# Side-chain substitutions in a helical minibinder against a Listeria chagasin-domain protein

A surface that places charged groups beside aromatic rings poses two chemical problems at once: a binder has to cover the nonpolar atoms while leaving each charge with a partner or with water. The site studied here, on the proteinase inhibitor I42 chagasin domain-containing protein from Listeria, combined an acidic loop with a stretch bearing tyrosines, a lysine and a tryptophan. All structures and outcomes below were computed rather than measured, with binding predicted from a model's assessment of the interface.

Target sequence: MSSKTVNNISVNPIKDNFFLQTDQGVTISFSNREKFNIDPKLRVEKYNSNTKKWVPVKGLIDDESGLIAGGNEKTTYYFKYWFSGIGTYRIYFEFWNSSTRKKASSLTTSTFFIK

Starting binder, 74 residues: MLELVRAMIATVKQILRGFVAGNKINQSRVDSSTDGKEIAENRSMIDKALDIMIPLMAIKEELQAKEEELEAQQ

Backbone model:
């Protein structure tokens, strides 16, 4: 099982460093090994090195995308909407079952950087 | 209304994916060429598409919250 897997759903940023000049956003690779479609919700959190706390950039938001049962997807979370500039980030995801409309699982990504 | 806003967001997201994919291909080339101009034009189009998507996302969040509030008032 992958190190970022919970309940058959894996989540990985495609790299550790994303660059404002050359990238358009943070690209996350998903694998949905469940037998149902998933609607992701996410809260982007930025690390404040002064307070040593993770601070939400926005509240928990439905990203308006779906992860097809048994499928693999890549989603780009554009800097202009989802993030607040250069910094250290992680993303808290909730994975909701599209059919039952119940939360199936949640996980937080590894730390990544916008430079 | 919520369904319409969601369809509009999905359309803008498809457009964004197209321009982003185009730029990944172009960025594997020398920036001093015609590809450099196309990269800049695509980035401008990405920015314009995001300017459309951002208010749509805000409207979607407001409508979704309203719908959930009404459902809770049973």
């Amino acid at each position: 099982m992958s190190s970022k897997t919970v309940n058959n759903i894996s989540v990985n940023p495609i790299k550790d460093n994303f660059f404002l000049q050359t990238d358009q956003g943070v690209t996350i690779s998903f694998s949905n090994r469940e037998k149902f479609n998933i609607d992701p919700k996410l809260r982007v959190e930025k690390y404040n090195s002064n307070t040593k706390k993770w601070v939400p950039v926005k509240g928990l938001i439905d990203d308006e995308s779906g992860l097809i049962a048994g499928g693999n997807e890549k989603t780009t979370y554009y800097f202009k909407y989802w993030f607040s500039g250069i910094g250290t980030y992680r993303i808290y995801f909730e994975f909701w079952n599209s059919s039952t409309r119940k939360k199936a699982s949640s996980l937080t990504t590894s730390t990544f950087f916008i430079k | 209304m919520l369904e319409l806003v969601r369809a509009m967001i999905a359309t803008v997201k498809q457009i964004l994916r197209g321009f982003v994919a185009g730029n990944k291909i172009n960025q594997s080339r020398v920036d001093s060429s015609t590809d450099g101009k196309e990269i800049a034009e695509n980035r401008s189009m990405i920015d314009k598409a995001l300017d459309i998507m951002i208010p749509l996302m805000a409207i979607k969040e407001e409508l979704q919250a309203k719908e959930e509030e009404l459902e809770a008032q049973q």

The starting binder met the target with two helices. Helix 1 reached target E64 and Y78, while helix 2 ran from target Q24 past K80, Y81 and W82 to the acidic loop. A script chose the substitutions, all in the binder, and each variant was built from and compared with the best design to that point, called the current lead.

## 1. V20Y and I46Y

Tyrosine replaced both V20 on helix 1, which rested against target Q24 and Y78, and I46 on helix 2, which touched target Q24. The variant came out far behind in the prediction. It could not be placed reliably on the target. Two large rings may have crowded the same patch, although their effects were not separated.

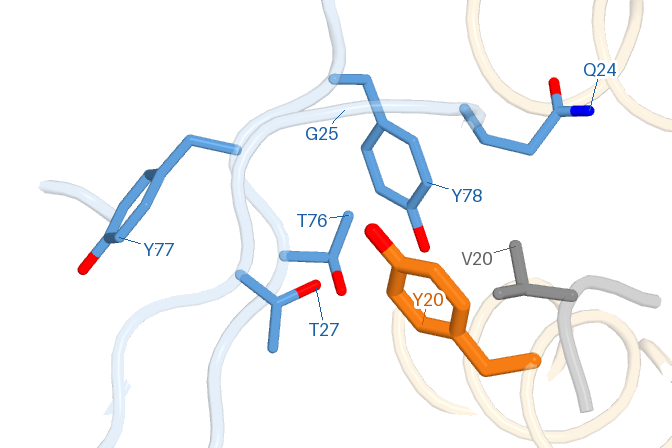
V20Y overlaid on the earlier pose near target Q24, T76 and Y78, with the old side chain gray, the new one orange and target residues blue. Dashes in these pictures mark polar contacts in a single prediction; the discussion ignores those that don't recur across predictions.

## 2. R43Q

R43 on helix 2, hydrogen-bonded to the backbone of target Q21, became glutamine. The prediction was essentially unchanged, and the starting design remained the current lead. Q43 bonded to target Q24 instead, while binder V20 lost contact with target Y78. One polar contact apparently stood in for another.

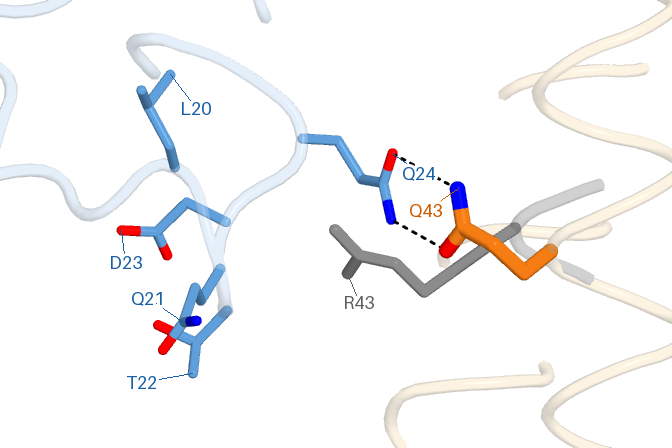
R43Q beside target residues L20 through Q24.

## 3. V20S

Serine replaced V20, which lay against target Q24 and Y78. This variant finished about level with the current lead and was not kept. The new hydroxyl formed a hydrogen bond to target Y78, which may have offset the lost packing.

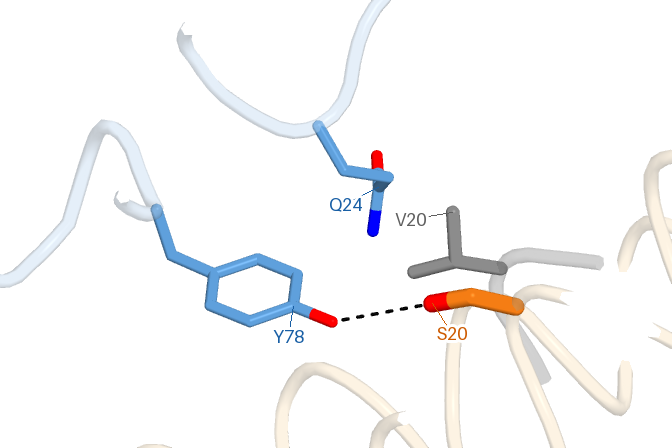
V20S with target Q24 and Y78.

## 4. K60Y

Tyrosine replaced K60 on helix 2, which had hydrogen-bonded to the backbone of target D62 and lain along target E64 in a salt bridge. The variant came out far ahead in the prediction and became the current lead.

Y60 hydrogen-bonded to target E64, and the binder shifted. On helix 1, R6 and I9 left that glutamate, while K13 and R17 formed salt bridges to it. In this pose, binder Q27 and I46 both met target Y78. The gain plausibly reflected the rearranged interface more than the tyrosine's own contact.

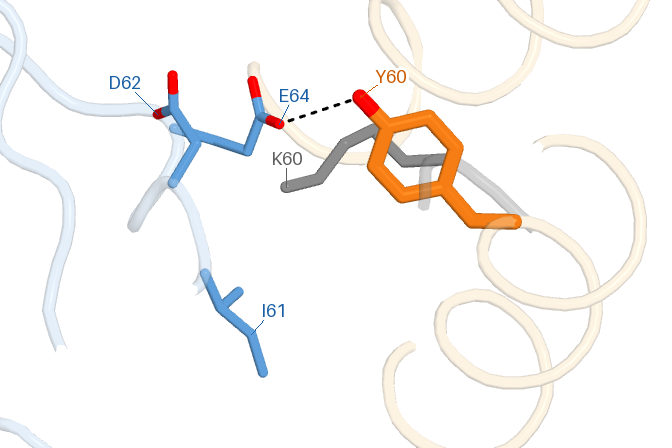
K60Y with target I61, D62 and E64.

## 5. I46M

I46, now seated against target Y78, was changed to methionine. In the prediction, this put the variant far behind. M46 touched target Q24 instead and the pose moved. Despite new hydrogen bonds elsewhere, binder K13 and R17 lost their salt bridges to target E64, and binder Q27 left target T76. The branched isoleucine may have steadied the helices in a way that flexible methionine could not.

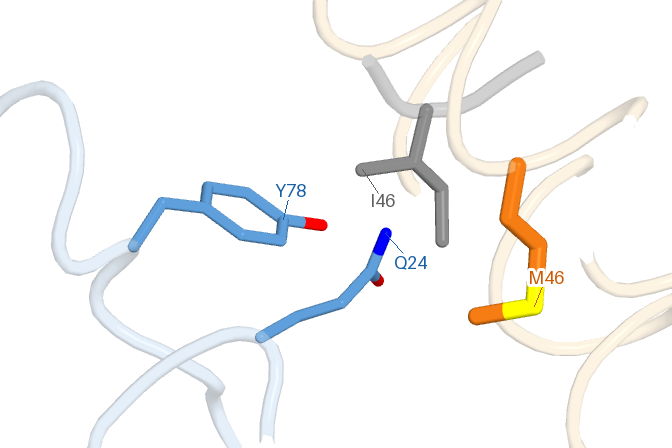
I46M with target Q24 and Y78.

## 6. Q64E

Binder Q64 on helix 2, which had no persistent contact with the target, became glutamate. No appreciable change was predicted, and the current lead stood. The glutamate found no partner either, so its charge probably lay too far from the interface to matter.

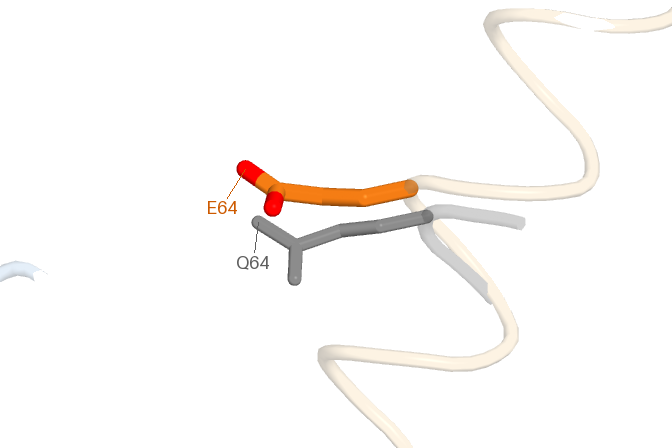
Q64E, with no target residue close enough to draw.

## 7. Q27E and L50E

Glutamate replaced Q27 on helix 1, which touched target T76 and Y78 and hydrogen-bonded to the latter, and L50 on helix 2, which covered target Y78 and K80. The pair fell far behind in the prediction. No dependable pose emerged. Burying a carboxylate against an aromatic ring is costly, which could explain the loss even with a lysine nearby, but either substitution might have been responsible.

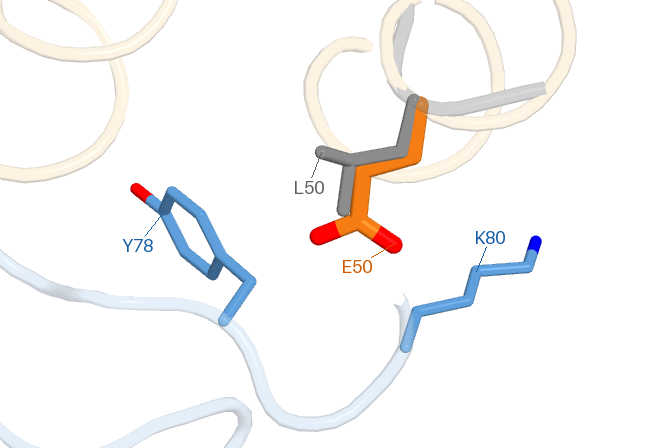
L50E overlaid on the earlier pose, with target Y78 and K80.

## 8. K13E and I54V

K13 on helix 1, salt-bridged to target E64, became glutamate, and I54 on helix 2, in contact with target K80 and Y81, became valine. This variant came out behind in the prediction. Binder E13 put a negative charge near target E64, and V54 reached only target Y81, while several other contacts rearranged. Repulsion and reduced packing were both plausible causes.

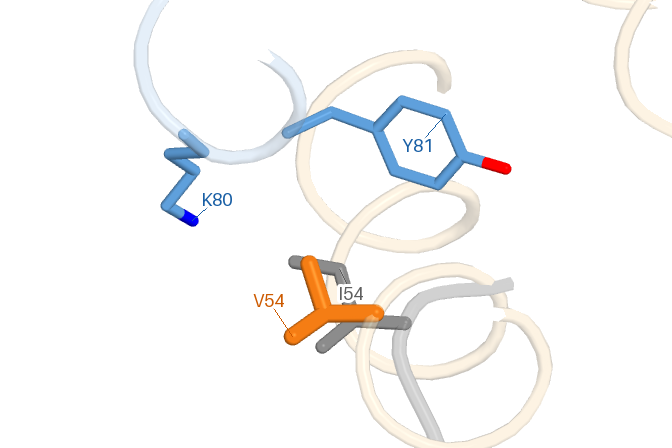
I54V with target K80 and Y81.

## 9. I46N

Asparagine took the place of I46, which leaned on target Y78. The prediction placed the variant far behind the current lead. N46 hydrogen-bonded to target Q24 and Y78, but packing was lost between binder Q27 and target Y78, and between binder L50 and target K80. The new bonds apparently could not replace a nonpolar contact, perhaps because an amide must give up bonds with water to make them.

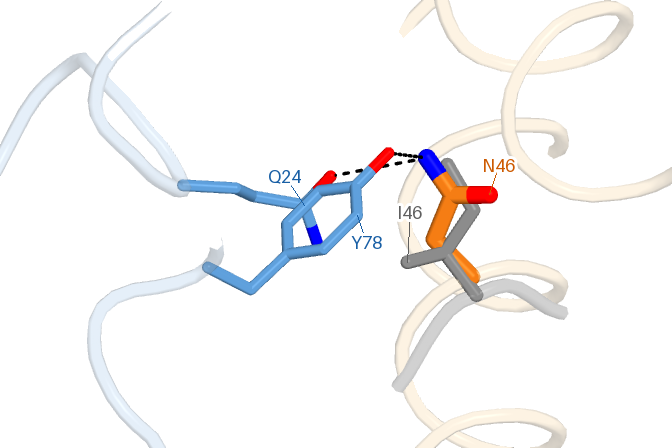
I46N with target Q24 and Y78.

## 10. R43N

Asparagine replaced R43, which in the current lead hydrogen-bonded to the backbone of target T22 and met target Q24 through packing and a bond from its own backbone. The variant trailed in the prediction. N43 kept only the packing, and binder D47 lost its salt bridge to target K80. Since the longer glutamine had been tolerated, albeit in the starting pose, reach may have mattered more than charge.

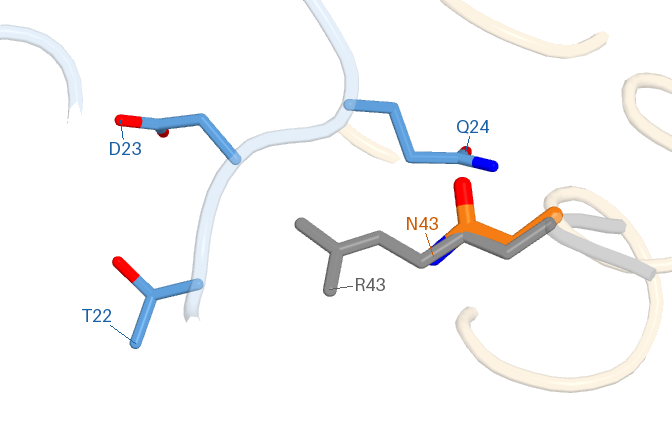
R43N with target T22, D23 and Q24.

## 11. I46V and E61D

Two helix 2 residues were each shortened by a carbon: I46, which rested on target Y78, and E61, which only grazed target I61 and Y81. Together the substitutions came out behind in the prediction. V46 still met target Y78, whereas D61 had no lasting contact. Slightly poorer coverage at either position could have accounted for the loss.

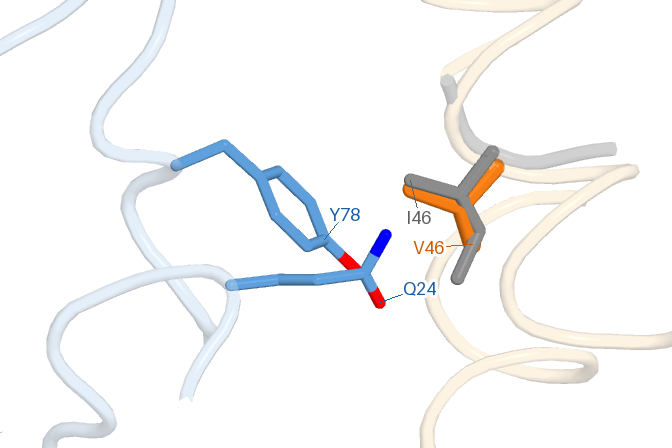
I46V with target Q24 and Y78.

## 12. M57V

M57 on helix 2, lying against target Y81, became valine. The prediction scarcely moved, so methionine was retained. V57 still touched that ring, and binder K24 gained hydrogen bonds to target S65 and T75. A smaller nonpolar side chain seemed sufficient here.

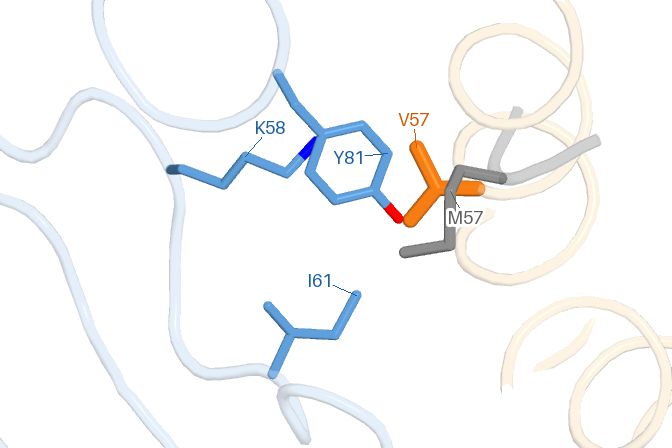
M57V with target K58, I61 and Y81.

## 13. E61L

Leucine replaced E61, which made only glancing contact with target I61 and Y81. The variant came out ahead in the prediction and became the current lead, carrying both K60Y and E61L. Binder L61 settled against target I61. A hydrocarbon side chain probably suited this nonpolar spot better than a carboxylate, which prefers to stay in water.

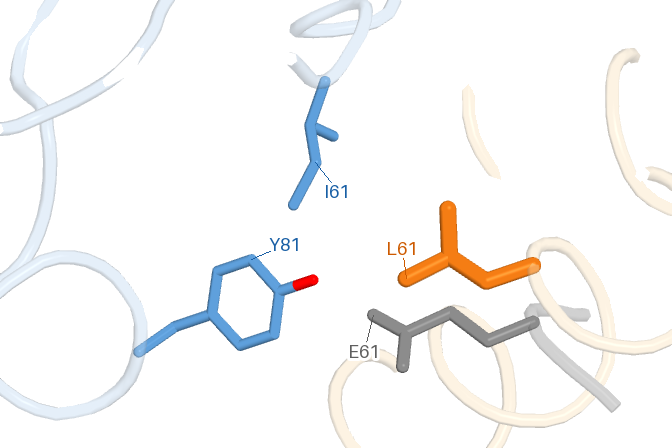
E61L with target I61 and Y81.

## 14. R43P

R43, hydrogen-bonded to target T22 and Q24, was changed to proline. This left the variant far behind in the prediction. Its placement on the target was uncertain. Proline lacks both a long polar side chain and a backbone NH, so it may have removed those bonds and distorted helix 2 as well.

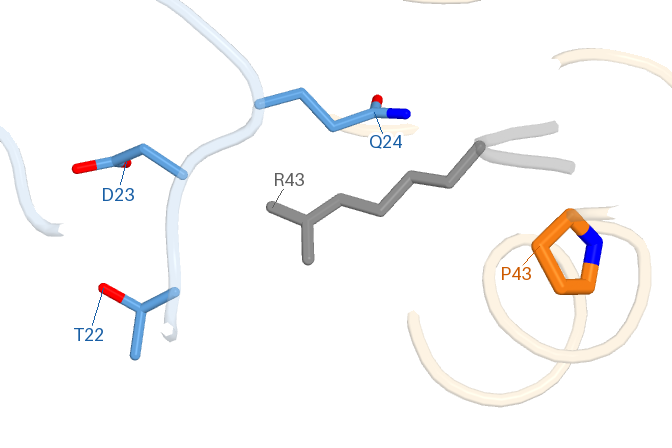
R43P overlaid on the earlier pose, with target T22, D23 and Q24.

## 15. Q27M

Methionine replaced Q27, which lay across target T76 and Y78 and hydrogen-bonded to the tyrosine. In the prediction, the variant came out behind. M27 kept only the contact with target T76, although binder N23 now touched target Y78. The loss suggested that the amide's hydrogen bond contributed something a nonpolar chain of similar length could not.

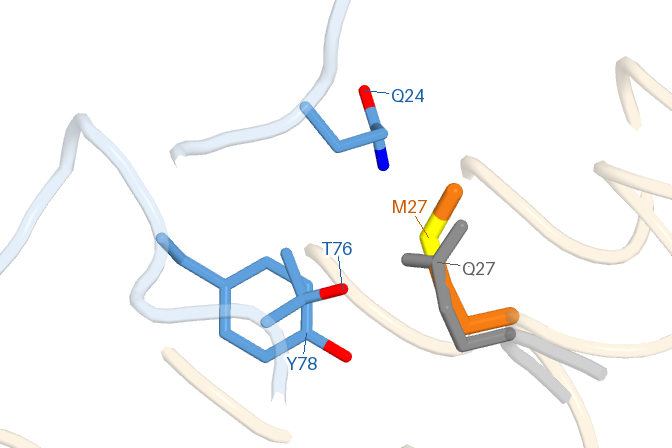
Q27M with target Q24, T76 and Y78.

## 16. L50M

L50, spanning target Y78 and K80, became methionine. The result was roughly a tie, and leucine stayed. M50 touched only target Y78, while binder N23 gained contact with that ring and binder D47 hydrogen-bonded to target Q24. Keeping a nonpolar group over the tyrosine may have been enough.

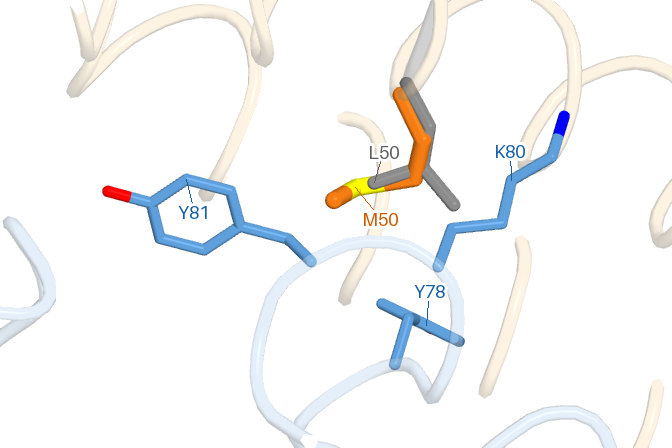
L50M with target Y78, K80 and Y81.

## 17. I46F

Phenylalanine was substituted for I46, which sat against target Y78. The variant finished far behind in the prediction. No bound arrangement could be assigned with confidence. Taken with the methionine and asparagine results, this suggested that the position required a compact shape as well as nonpolar character.

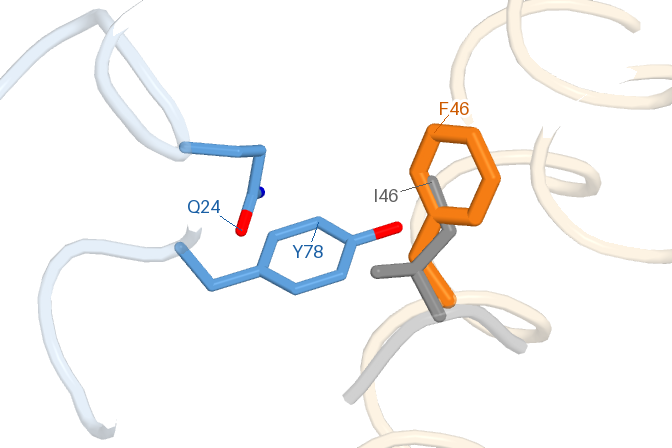
I46F with target Q24 and Y78.

## 18. F19Y and Y60K

F19 on helix 1, which had no regular target contact, became tyrosine, while Y60, which touched and hydrogen-bonded to target E64, reverted to lysine. The combination came out ahead in the prediction and became the current lead.

Y19 also made no regular contact. K60 recovered its salt bridge to target E64 and its bond to the backbone of target D62. Binder K13 added a salt bridge to target D62 and packing against E64, and binder M57 reached target W82. Better charge pairing may have helped, but an indirect effect of F19Y could not be excluded. Binder K13 and R17 stayed on the acidic loop, so that arrangement did not require Y60 in this sequence.

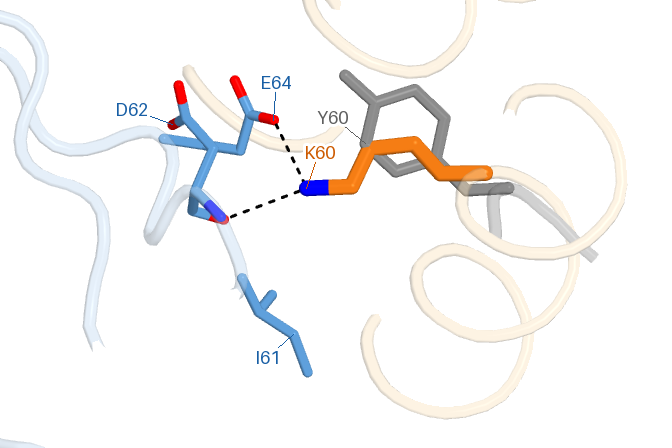
Y60K with target I61, D62 and E64.

## 19. L16V and Q27R

On helix 1, valine replaced L16, which rested on target E64, and arginine replaced Q27, which engaged target T76 and Y78. The prediction put this variant far behind, and it was not kept. It yielded no trustworthy pose from which to read contacts. Valine may have been too short or less suited to a helix, or arginine too long for the space.

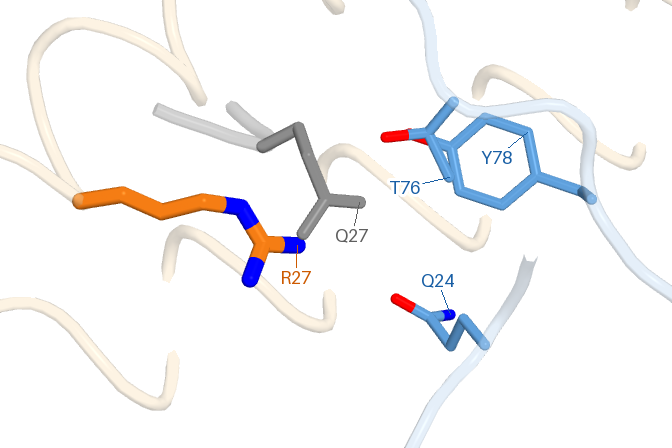
Q27R overlaid on the earlier pose, with target Q24, T76 and Y78.

## The final design

The best design overall was variant 18: MLELVRAMIATVKQILRGYVAGNKINQSRVDSSTDGKEIAENRSMIDKALDIMIPLMAIKLELQAKEEELEAQQ

It came out far ahead of the starting design in the prediction, with a confidently modelled interface. Because position 60 had returned to lysine, it differed from the start only by F19Y and E61L. Helix 1 nevertheless sat differently on the target, a change that the local contacts of those substitutions did not explain.

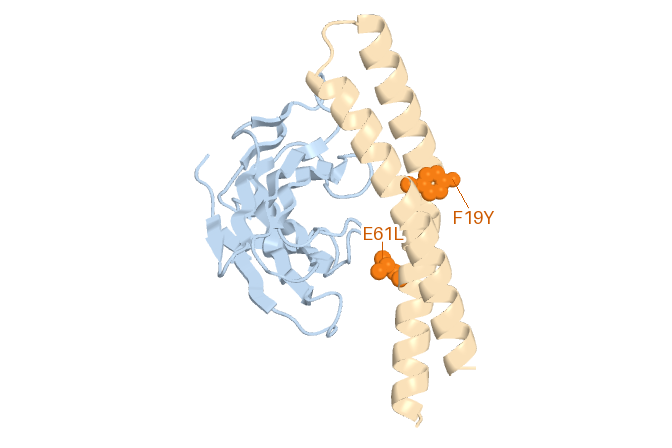
The final complex, with the target pale blue, the binder pale orange and the side chains changed by F19Y and E61L as orange spheres.

## What the predictions favored

At the target's acidic loop, the predictions favored long, positively charged side chains. Binder K13, R17 and K60 all paired with target E64, with binder L16 and V20 packed alongside. Further salt bridges joined binder K13, R17 and K24 to target D62, D39 and E73, respectively. Position 60 also accommodated tyrosine.

Along helix 2, they favored a nonpolar stripe, with binder I46 and L50 on target Y78, binder I54 and M57 around target Y81, and binder L61 on target I61. Position 46 appeared the most demanding, as no variant that replaced its isoleucine kept pace. Positions 50 and 57 tolerated methionine and valine, respectively, and leucine was preferred to glutamate at 61.

Around that stripe, the favored residues were polar and able to reach their partners: binder Q27 to target Y78, binder R43 to target T22 and Q24, and binder D51 to target K80. The predictions argued against aromatic, flexible or polar replacements at 46, asparagine or proline at 43, and methionine at 27. With less certainty, since these appeared only in paired substitutions, they also disfavored glutamate at 13, 27 or 50, arginine at 27, valine at 16 or 54, and tyrosine at 20.